The target is a bacterial peroxiredoxin.

Target sequence: MAPDFVLPSVSGEKIYLSQFHGKKNVVISFVPAAWTPVCSEQWPGYNIVRDVFSETDAVLLGISVDNIPTLHAWTNEMGKVWFHVLSDFWPHGAVAKTYGVLRSNGTAERALFIIDKEGVIRFIQVSDVNKKPDPSVCATQLRKLEKK

Starting binder sequence: SSLKEKIKTIIAKIVMKEAQKILNIIRRYLKKKRKKGKDKLSKEERKEIKKVSKDGRKVLKELEKLVKGPSRSFTEARDMISFIKAEIDYLEQ

Predicted complex (target, then binder):
Amino acid sequence: MAPDFVLPSVSGEKIYLSQFHGKKNVVISFVPAAWTPVCSEQWPGYNIVRDVFSETDAVLLGISVDNIPTLHAWTNEMGKVWFHVLSDFWPHGAVAKTYGVLRSNGTAERALFIIDKEGVIRFIQVSDVNKKPDPSVCATQLRKLEKK
Amino acid sequence: SSLKEKIKTIIAKIVMKEAQKILNIIRRYLKKKRKKGKDKLSKEERKEIKKVSKDGRKVLKELEKLVKGPSRSFTEARDMISFIKAEIDYLEQ
Repeated sequence: MAPDFVLPSVSGEKIYLSQFHGKKNVVISFVPAAWTPVCSEQWPGYNIVRDVFSETDAVLLGISVDNIPTLHAWTNEMGKVWFHVLSDFWPHGAVAKTYGVLRSNGTAERALFIIDKEGVIRFIQVSDVNKKPDPSVCATQLRKLEKK
Repeated sequence: SSLKEKIKTIIAKIVMKEAQKILNIIRRYLKKKRKKGKDKLSKEERKEIKKVSKDGRKVLKELEKLVKGPSRSFTEARDMISFIKAEIDYLEQ
């Protein structure tokens, strides 16, 4: 079972992982920090695969340890993203720590978790922080959830 | 250097346009297959899917050559090519 959490979003609402239980598959994208080159290439790449999320009843949660004003400014500069952008700033990195992806320097790993509608983690990918992951992995893995 | 990056941006835009054409075709067949069910496809429909997949992969190989090398101008195009490969794989399942 994926650990539950609640985090503030750049849109102003609080997002609970548990709100998607029984309704949506959840993809979590942890990234180390806003305003860095690899993160700034990674999250816009999810626009390419957006339609697969709707086709598989899935949502994407982008999470970093940056505070809300920083994430708000960053996502506006990269162009609008279609997914939830959540701050794991306070308590610092608590969600990243619970998921085992908080680094000793206080930033998150570049990690992808795919959680099914029953709250079970079905896929984990941790990438080199300096290497942009391929967004097509989301398409491949989400479609595996449709298979029995 | 500045001119070289402008040329790479133009190349990337051309590749994205051609890749989008392929993606549109592949996704059209994915919708048909999803609605009808894979076990109810006719022999002609299966041949058509096989041809579209093969032709799509050939064009993608040529597009991939145009966006080789380290450049942030090519990031989106390479991601699109990778996605279309995944879509073709899914279509063939």

All structures and binding effects described here were computed, and none was measured.

## Trial 1

Logged T75N, D79W and S82F. Predicted affinity for the target worsened sharply. On the binder's third helix, Thr75 had rested against the target's Glu41 and Lys132, Asp79 had formed a salt bridge with Lys132, and Ser82 had hydrogen-bonded to Asp134 and Ser136. The variant had no reliable bound structure. Large aromatics may have been a poor fit for this polar patch, though the three mutations could not be separated.

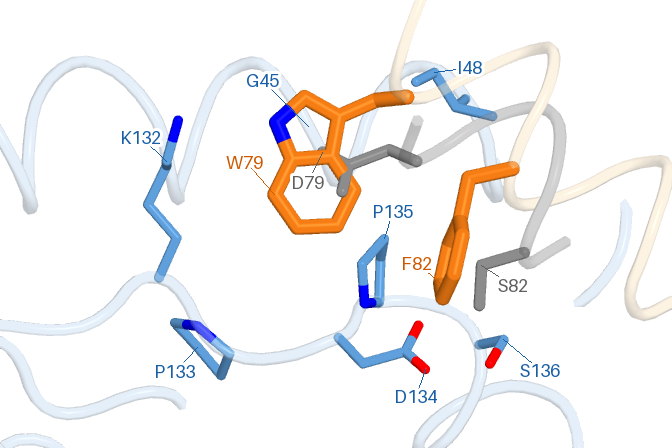
D79W and S82F near the target's Lys132, Asp134 and Ser136, with old side chains in gray, new ones in orange and target residues in blue. In every panel, a dashed line is a polar contact in that particular model; a bond that most other predictions lack is treated as absent in the text.

## Trial 2

With Y90F in the binder, the complex was predicted to be about as stable as the baseline. Tyr90, late in helix 3, had lain against the target's Arg143 and hydrogen-bonded to Glu146. Phenylalanine kept the ring contact and gave up the bond, which suggested that the hydroxyl contributed little. Tyr90 stayed.

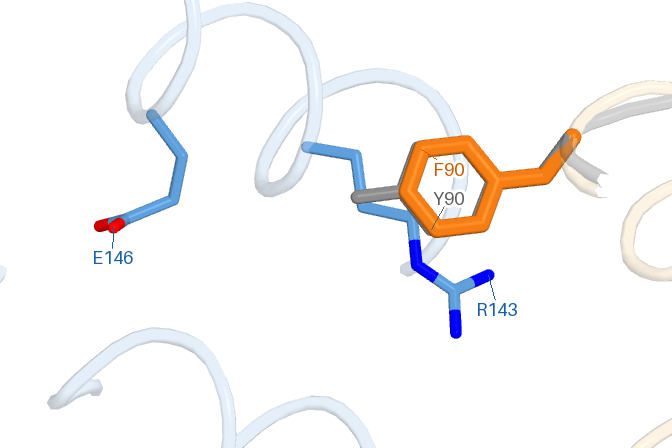
Y90F beside the target's Arg143 and Glu146.

## Trial 3

R27Y, E76A and Y90N together were computed to be strongly negative for binding relative to the baseline. Arg27 on binder helix 1 had paired with the target's Glu55, while on helix 3 Glu76 had grazed Ile48 and Tyr90 had leaned on Arg143. The variant could not be placed with confidence. Losing the charge pair or the ring could each have mattered.

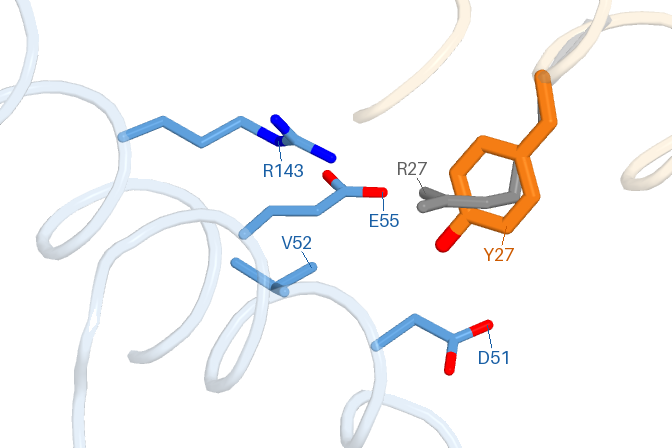
R27Y near the target's Asp51, Glu55 and Arg143.

## Trial 4

Logged L23Y, L30I and E76Y. Predicted affinity improved, and all three were carried into a new baseline.

On binder helix 1, Leu23 had made no lasting contact, whereas Tyr23 hydrogen-bonded to the target's Asp51. Ile30, like the leucine before it, stayed at the fringe, brushing Arg143 and now Glu55. On helix 3, Glu76 had only grazed the target's Ile48, but Tyr76 settled against both Ile48 and Gly45. A ring plausibly suited that nonpolar surface better than a carboxylate. The binder's unchanged Arg27 also gained a salt bridge to Asp51 and packed against Asp51 and Glu55. No single mutation could be credited with the gain.

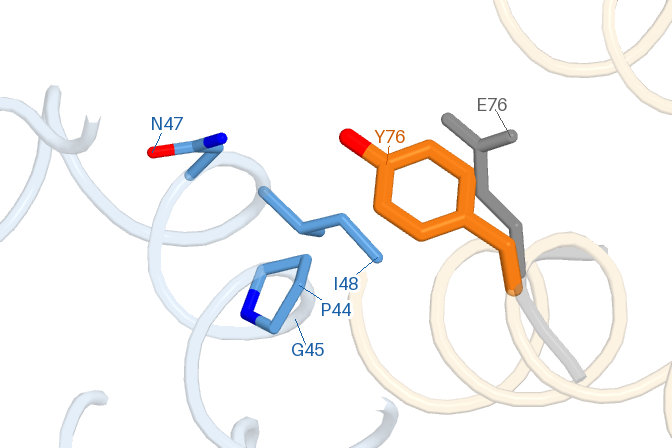
E76Y beside the target's Gly45 and Ile48.

## Trial 5

Given K31R, the modelled complex was about as stable as before. Lys31 on binder helix 1 had no persistent target contact, and arginine only just reached the target's Glu55. Elsewhere, the binder's Ser82 lost its hydrogen bond to Ser136. Swapping one positive residue for another at the rim apparently mattered little, and the baseline kept lysine.

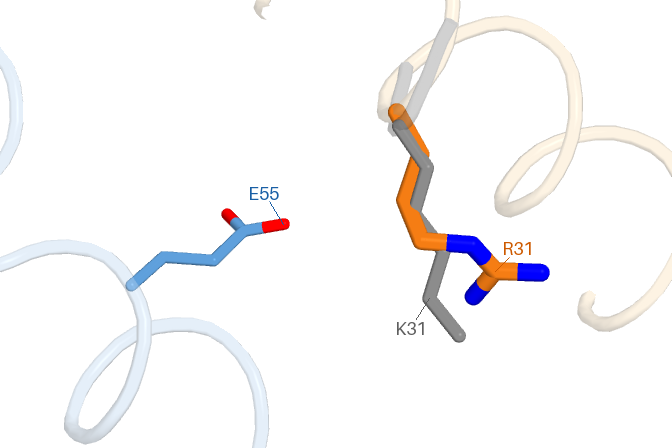
K31R near the target's Glu55.

## Trial 6

Computed Y76M, F83Y and E87D against the baseline; the outcome was strongly negative for binding, with no dependable placement on the target. All three sat on binder helix 3. Tyr76 had covered the target's Gly45 and Ile48, Phe83 had lain among Ile48, Val49, Val52, Ser136 and Ala139, and Glu87 had formed a salt bridge with Arg143. Possible causes included the lost ring at 76, a hydroxyl pushed into a mostly nonpolar site, and an acid too short to reach its partner.

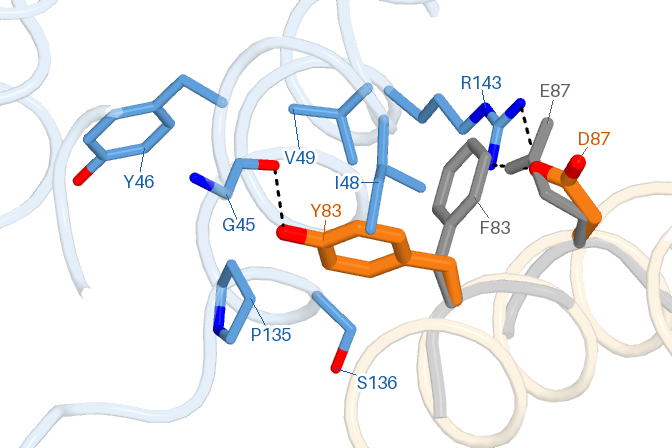
F83Y and E87D near the target's Ile48, Val49, Ser136 and Arg143.

## Trial 7

Logged M80D. Predicted affinity fell steeply, and the baseline was unchanged. Met80 on binder helix 3 had packed against the target's Ile48, and with aspartate there no credible complex emerged. The likely reason was that a short, charged side chain both removed hydrophobic contact and had to shed water beside a surface that offered little in return.

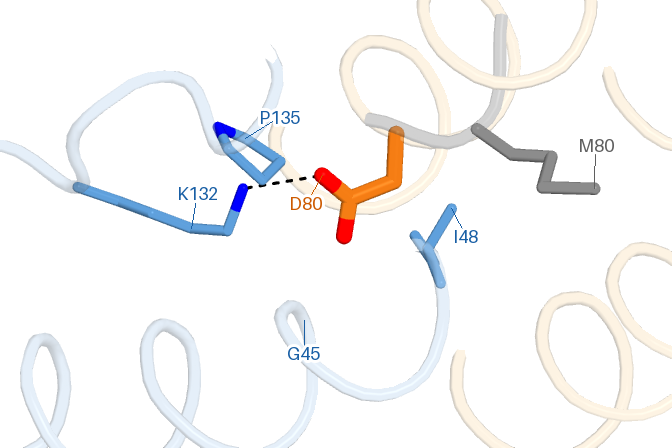
M80D near the target's Gly45, Ile48 and Pro135.

## Trial 8

Once the binder acquired R27H, E87H and Q93E, the complex was predicted to be far less stable than the baseline. On helix 1, Arg27's salt bridges to the target's Asp51 and Glu55 gave way to a hydrogen bond from His27 to Glu55. On helix 3, His87 merely skimmed Val52 and Arg143, where Glu87 had made a salt bridge. At the binder's tail, Glu93 did not keep Gln93's hydrogen bond to Lys147. The binder's Arg34 also stopped packing against Glu55.

Histidine is usually neutral, so lost charge pairing was a plausible explanation, although each mutation's share was unknown.

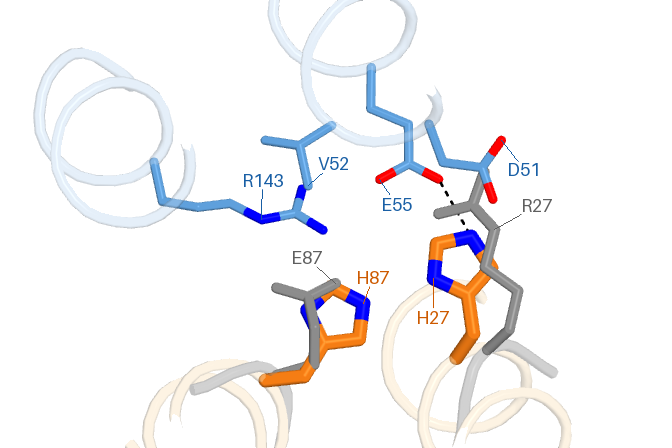
R27H and E87H near the target's Asp51, Glu55 and Arg143.

## Trial 9

E87W was computed to be strongly negative for binding compared with the baseline, and gave no trustworthy bound structure. Tryptophan can stack on arginine, but it could not replace the salt bridge from the binder's Glu87 to the target's Arg143. This single mutation pointed to a need for the negative charge, a lack of room for the ring, or both.

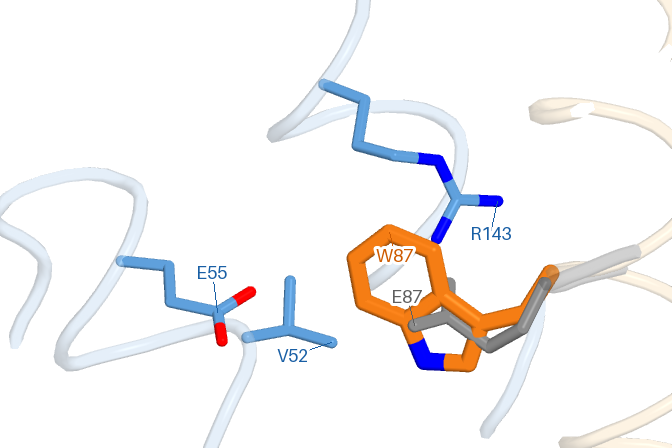
E87W near the target's Val52, Glu55 and Arg143.

## Trial 10

Logged R72Q. Predicted affinity was roughly maintained, and the baseline retained arginine. Arg72, early in binder helix 3, had lain along the target's Glu41 and formed a salt bridge with it, while glutamine made only glancing contact. This pair seemed dispensable, perhaps because water competed well for charges at the edge of the interface.

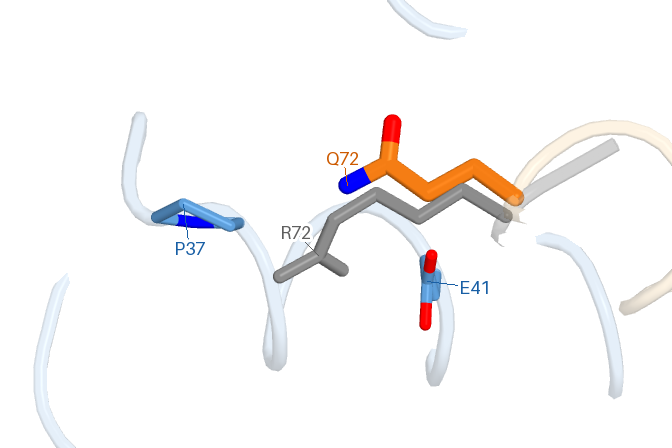
R72Q near the target's Pro37 and Glu41.

## Trial 11

With R34A, D79E and F83M, the complex was expected to be much less stable than the baseline, and its arrangement was uncertain. Arg34 on binder helix 1 had hydrogen-bonded to the backbone of the target's Glu55 and paired with Glu146, which alanine could not do. On helix 3, D79E lengthened the acid that had paired with Lys132, close to the like-charged Asp134. F83M put a flexible chain where a ring had met Ile48 and Val49. Any of these could have contributed.

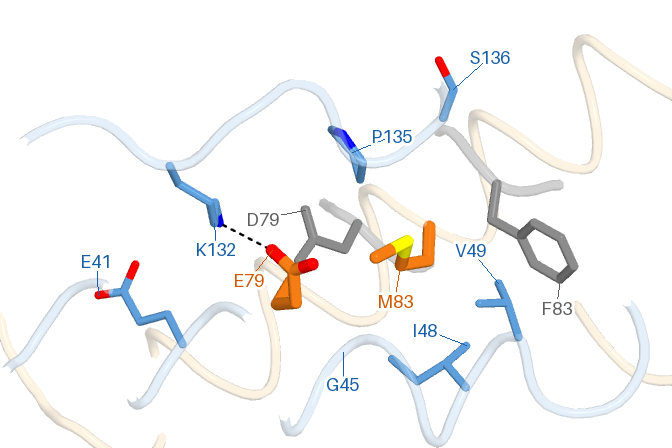
F83M and D79E near the target's Ile48, Val49, Lys132 and Pro135.

## Trial 12

Computed F83V against the baseline; the outcome was positive for binding, and the variant became the new baseline. On binder helix 3, Phe83 had touched the target's Ile48, Val49, Val52, Ser136 and Ala139. Valine kept Ile48, Val49 and Ser136, let go of Val52 and Ala139, and picked up Pro135.

The smaller side chain may have let the helix seat more comfortably. Other contacts shifted too: the binder's Tyr90 regained its hydrogen bond to the target's Glu146, while Tyr23 lost its bond to Asp51 and Arg27 no longer packed against Glu55.

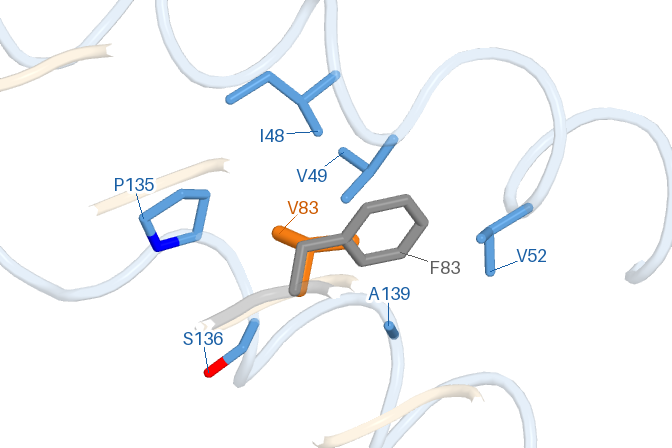
F83V among the target's Ile48, Val49, Val52, Pro135 and Ser136.

## Trial 13

Logged K31Y, R72K and E87K. Predicted affinity dropped far below the baseline, and no convincing complex was found. The binder's Lys31 had only brushed the target's Glu55, and Arg72 had made the Glu41 salt bridge that appeared expendable in trial 10. E87K was therefore the leading suspect, since it turned Arg143's negative partner into a positive charge, but it was not tested alone.

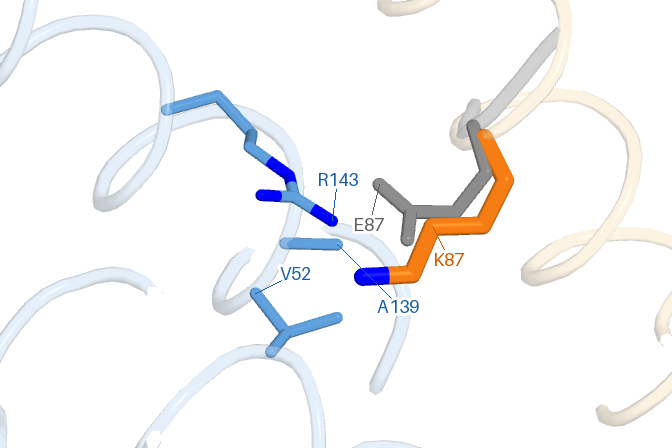
E87K near the target's Val52, Ala139 and Arg143, with the variant laid onto the earlier design's pose.

## Trial 14

Given V83L, the modelled complex was less stable, so the baseline kept valine. Leucine at this helix 3 position still met the target's Ile48, Val49 and Ser136 but, like phenylalanine earlier, missed Pro135. The binder's Arg27 was no longer close to the like-charged Arg143, yet any relief was not enough. Since leucine is also hydrophobic, valine's advantage probably lay in its compact shape.

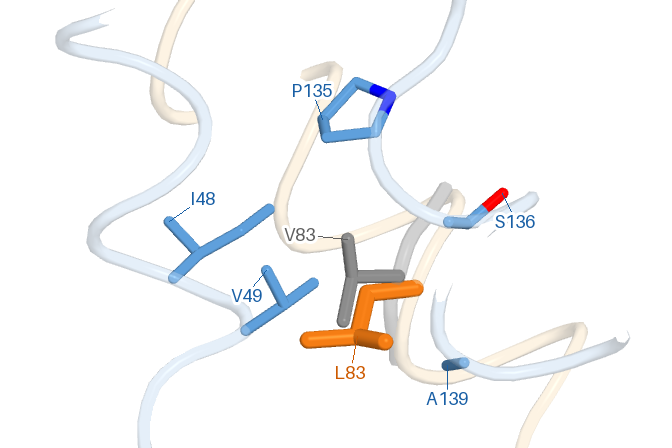
V83L among the target's Ile48, Val49, Pro135 and Ser136.

## Trial 15

T75K, V83Y and Y90D, all on binder helix 3, were computed to be strongly negative for binding against the baseline. The binding mode could not be established, leaving the causes speculative. Lysine brought a positive charge to where Thr75 had touched the target's Glu41 and Lys132. Tyrosine added bulk at the site valine had suited. Aspartate removed Tyr90's ring from Arg143 and put an acid near Glu146.

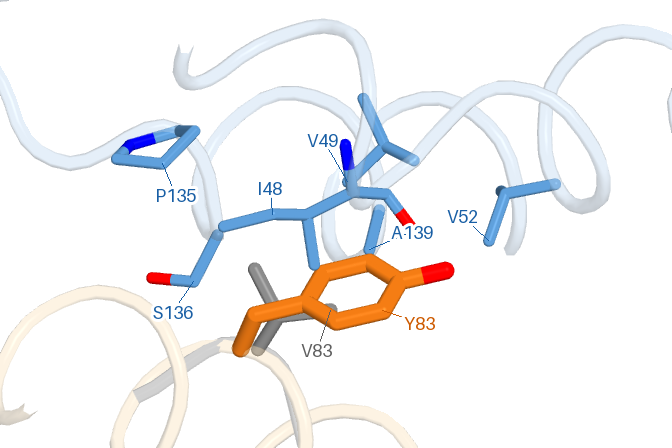
V83Y near the target's Ile48, Val49 and Pro135, with the variant laid onto the earlier design's pose.

## Trial 16

Logged R34H. Predicted affinity worsened, and arginine stayed in the baseline. From binder helix 1, Arg34 had packed against the target's Glu55, hydrogen-bonded to its backbone and formed a salt bridge with Glu146. Histidine lost all of this and only grazed Arg143. Arginine's reach and charge appeared to outweigh any repulsion from Arg143.

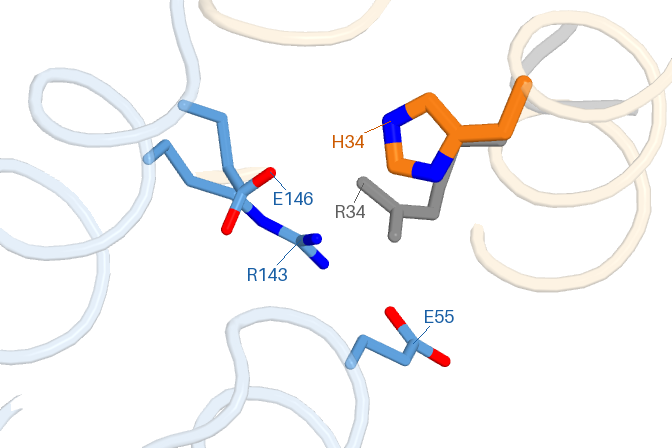
R34H near the target's Glu55, Arg143 and Glu146.

## Trial 17

With R27Y, R34L and V83L, the complex was predicted to be far less stable than the baseline, and no reliable structure resulted. Binder helix 1 lost the arginines that had paired with the target's Asp51, Glu55 and Glu146, and helix 3 lost the valine that had touched Pro135. V83L alone had done less harm in trial 14, which suggested that one or both arginine replacements added to the damage.

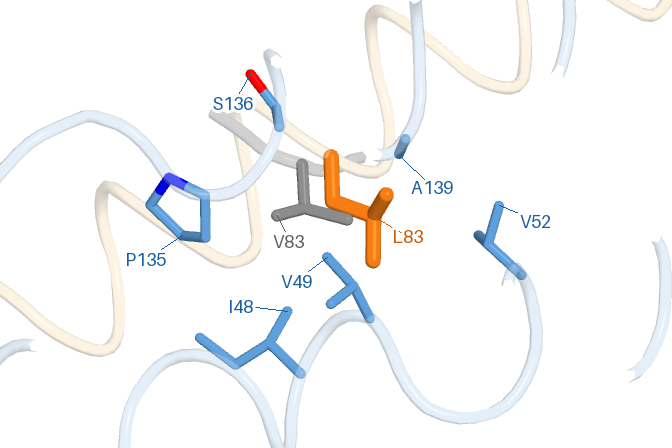
V83L near the target's Ile48, Val49, Pro135 and Ser136.

## Resulting design

The best design came from trial 12 and carried L23Y, L30I, E76Y and F83V. It was predicted to bind far better than the starting design, with a confidently modelled interface.

Final binder sequence: SSLKEKIKTIIAKIVMKEAQKIYNIIRRYIKKKRKKGKDKLSKEERKEIKKVSKDGRKVLKELEKLVKGPSRSFTYARDMISVIKAEIDYLEQ

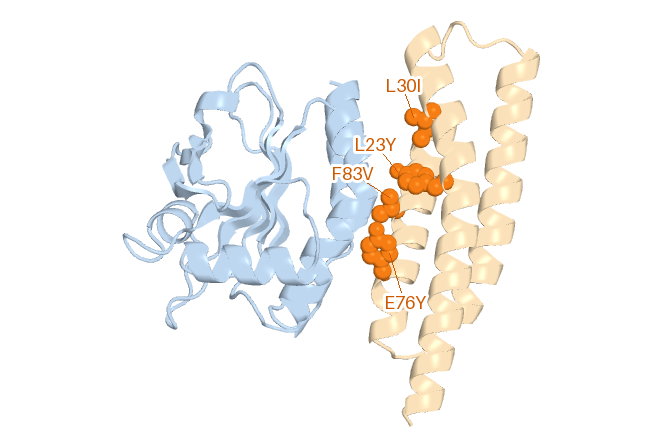
The whole final complex, with the target in pale blue, the binder in pale orange and the side chains that differ from the start as orange spheres.

## What the predictions favored

The predictions favored a hydrophobic center on binder helix 3, laid over the target's Ile48, Val49 and Pro135. Position 83 did better with compact valine than with phenylalanine or leucine, and position 80 favored nonpolar methionine over aspartate. Tyr76 also covered Ile48, though its benefit was seen only together with Tyr23 and Ile30.

Around that center, they favored matching charges: glutamate at binder position 87 for the target's Arg143, arginine at 34 for Glu55 and Glu146, and, on evidence from combined mutations only, arginine at 27 for Asp51 and Glu55. The binder's small polar Thr75, Asp79 and Ser82 lined the patch around the target's Lys132 and Asp134 but were never changed singly. The edges were more forgiving, accepting arginine at 31, glutamine at 72 and phenylalanine at 90.

The changes to avoid, by these predictions, were an acid at binder position 80, extra bulk at 83, and replacing Glu87 or the target-facing Arg27 and Arg34 with side chains that lacked their charge and reach.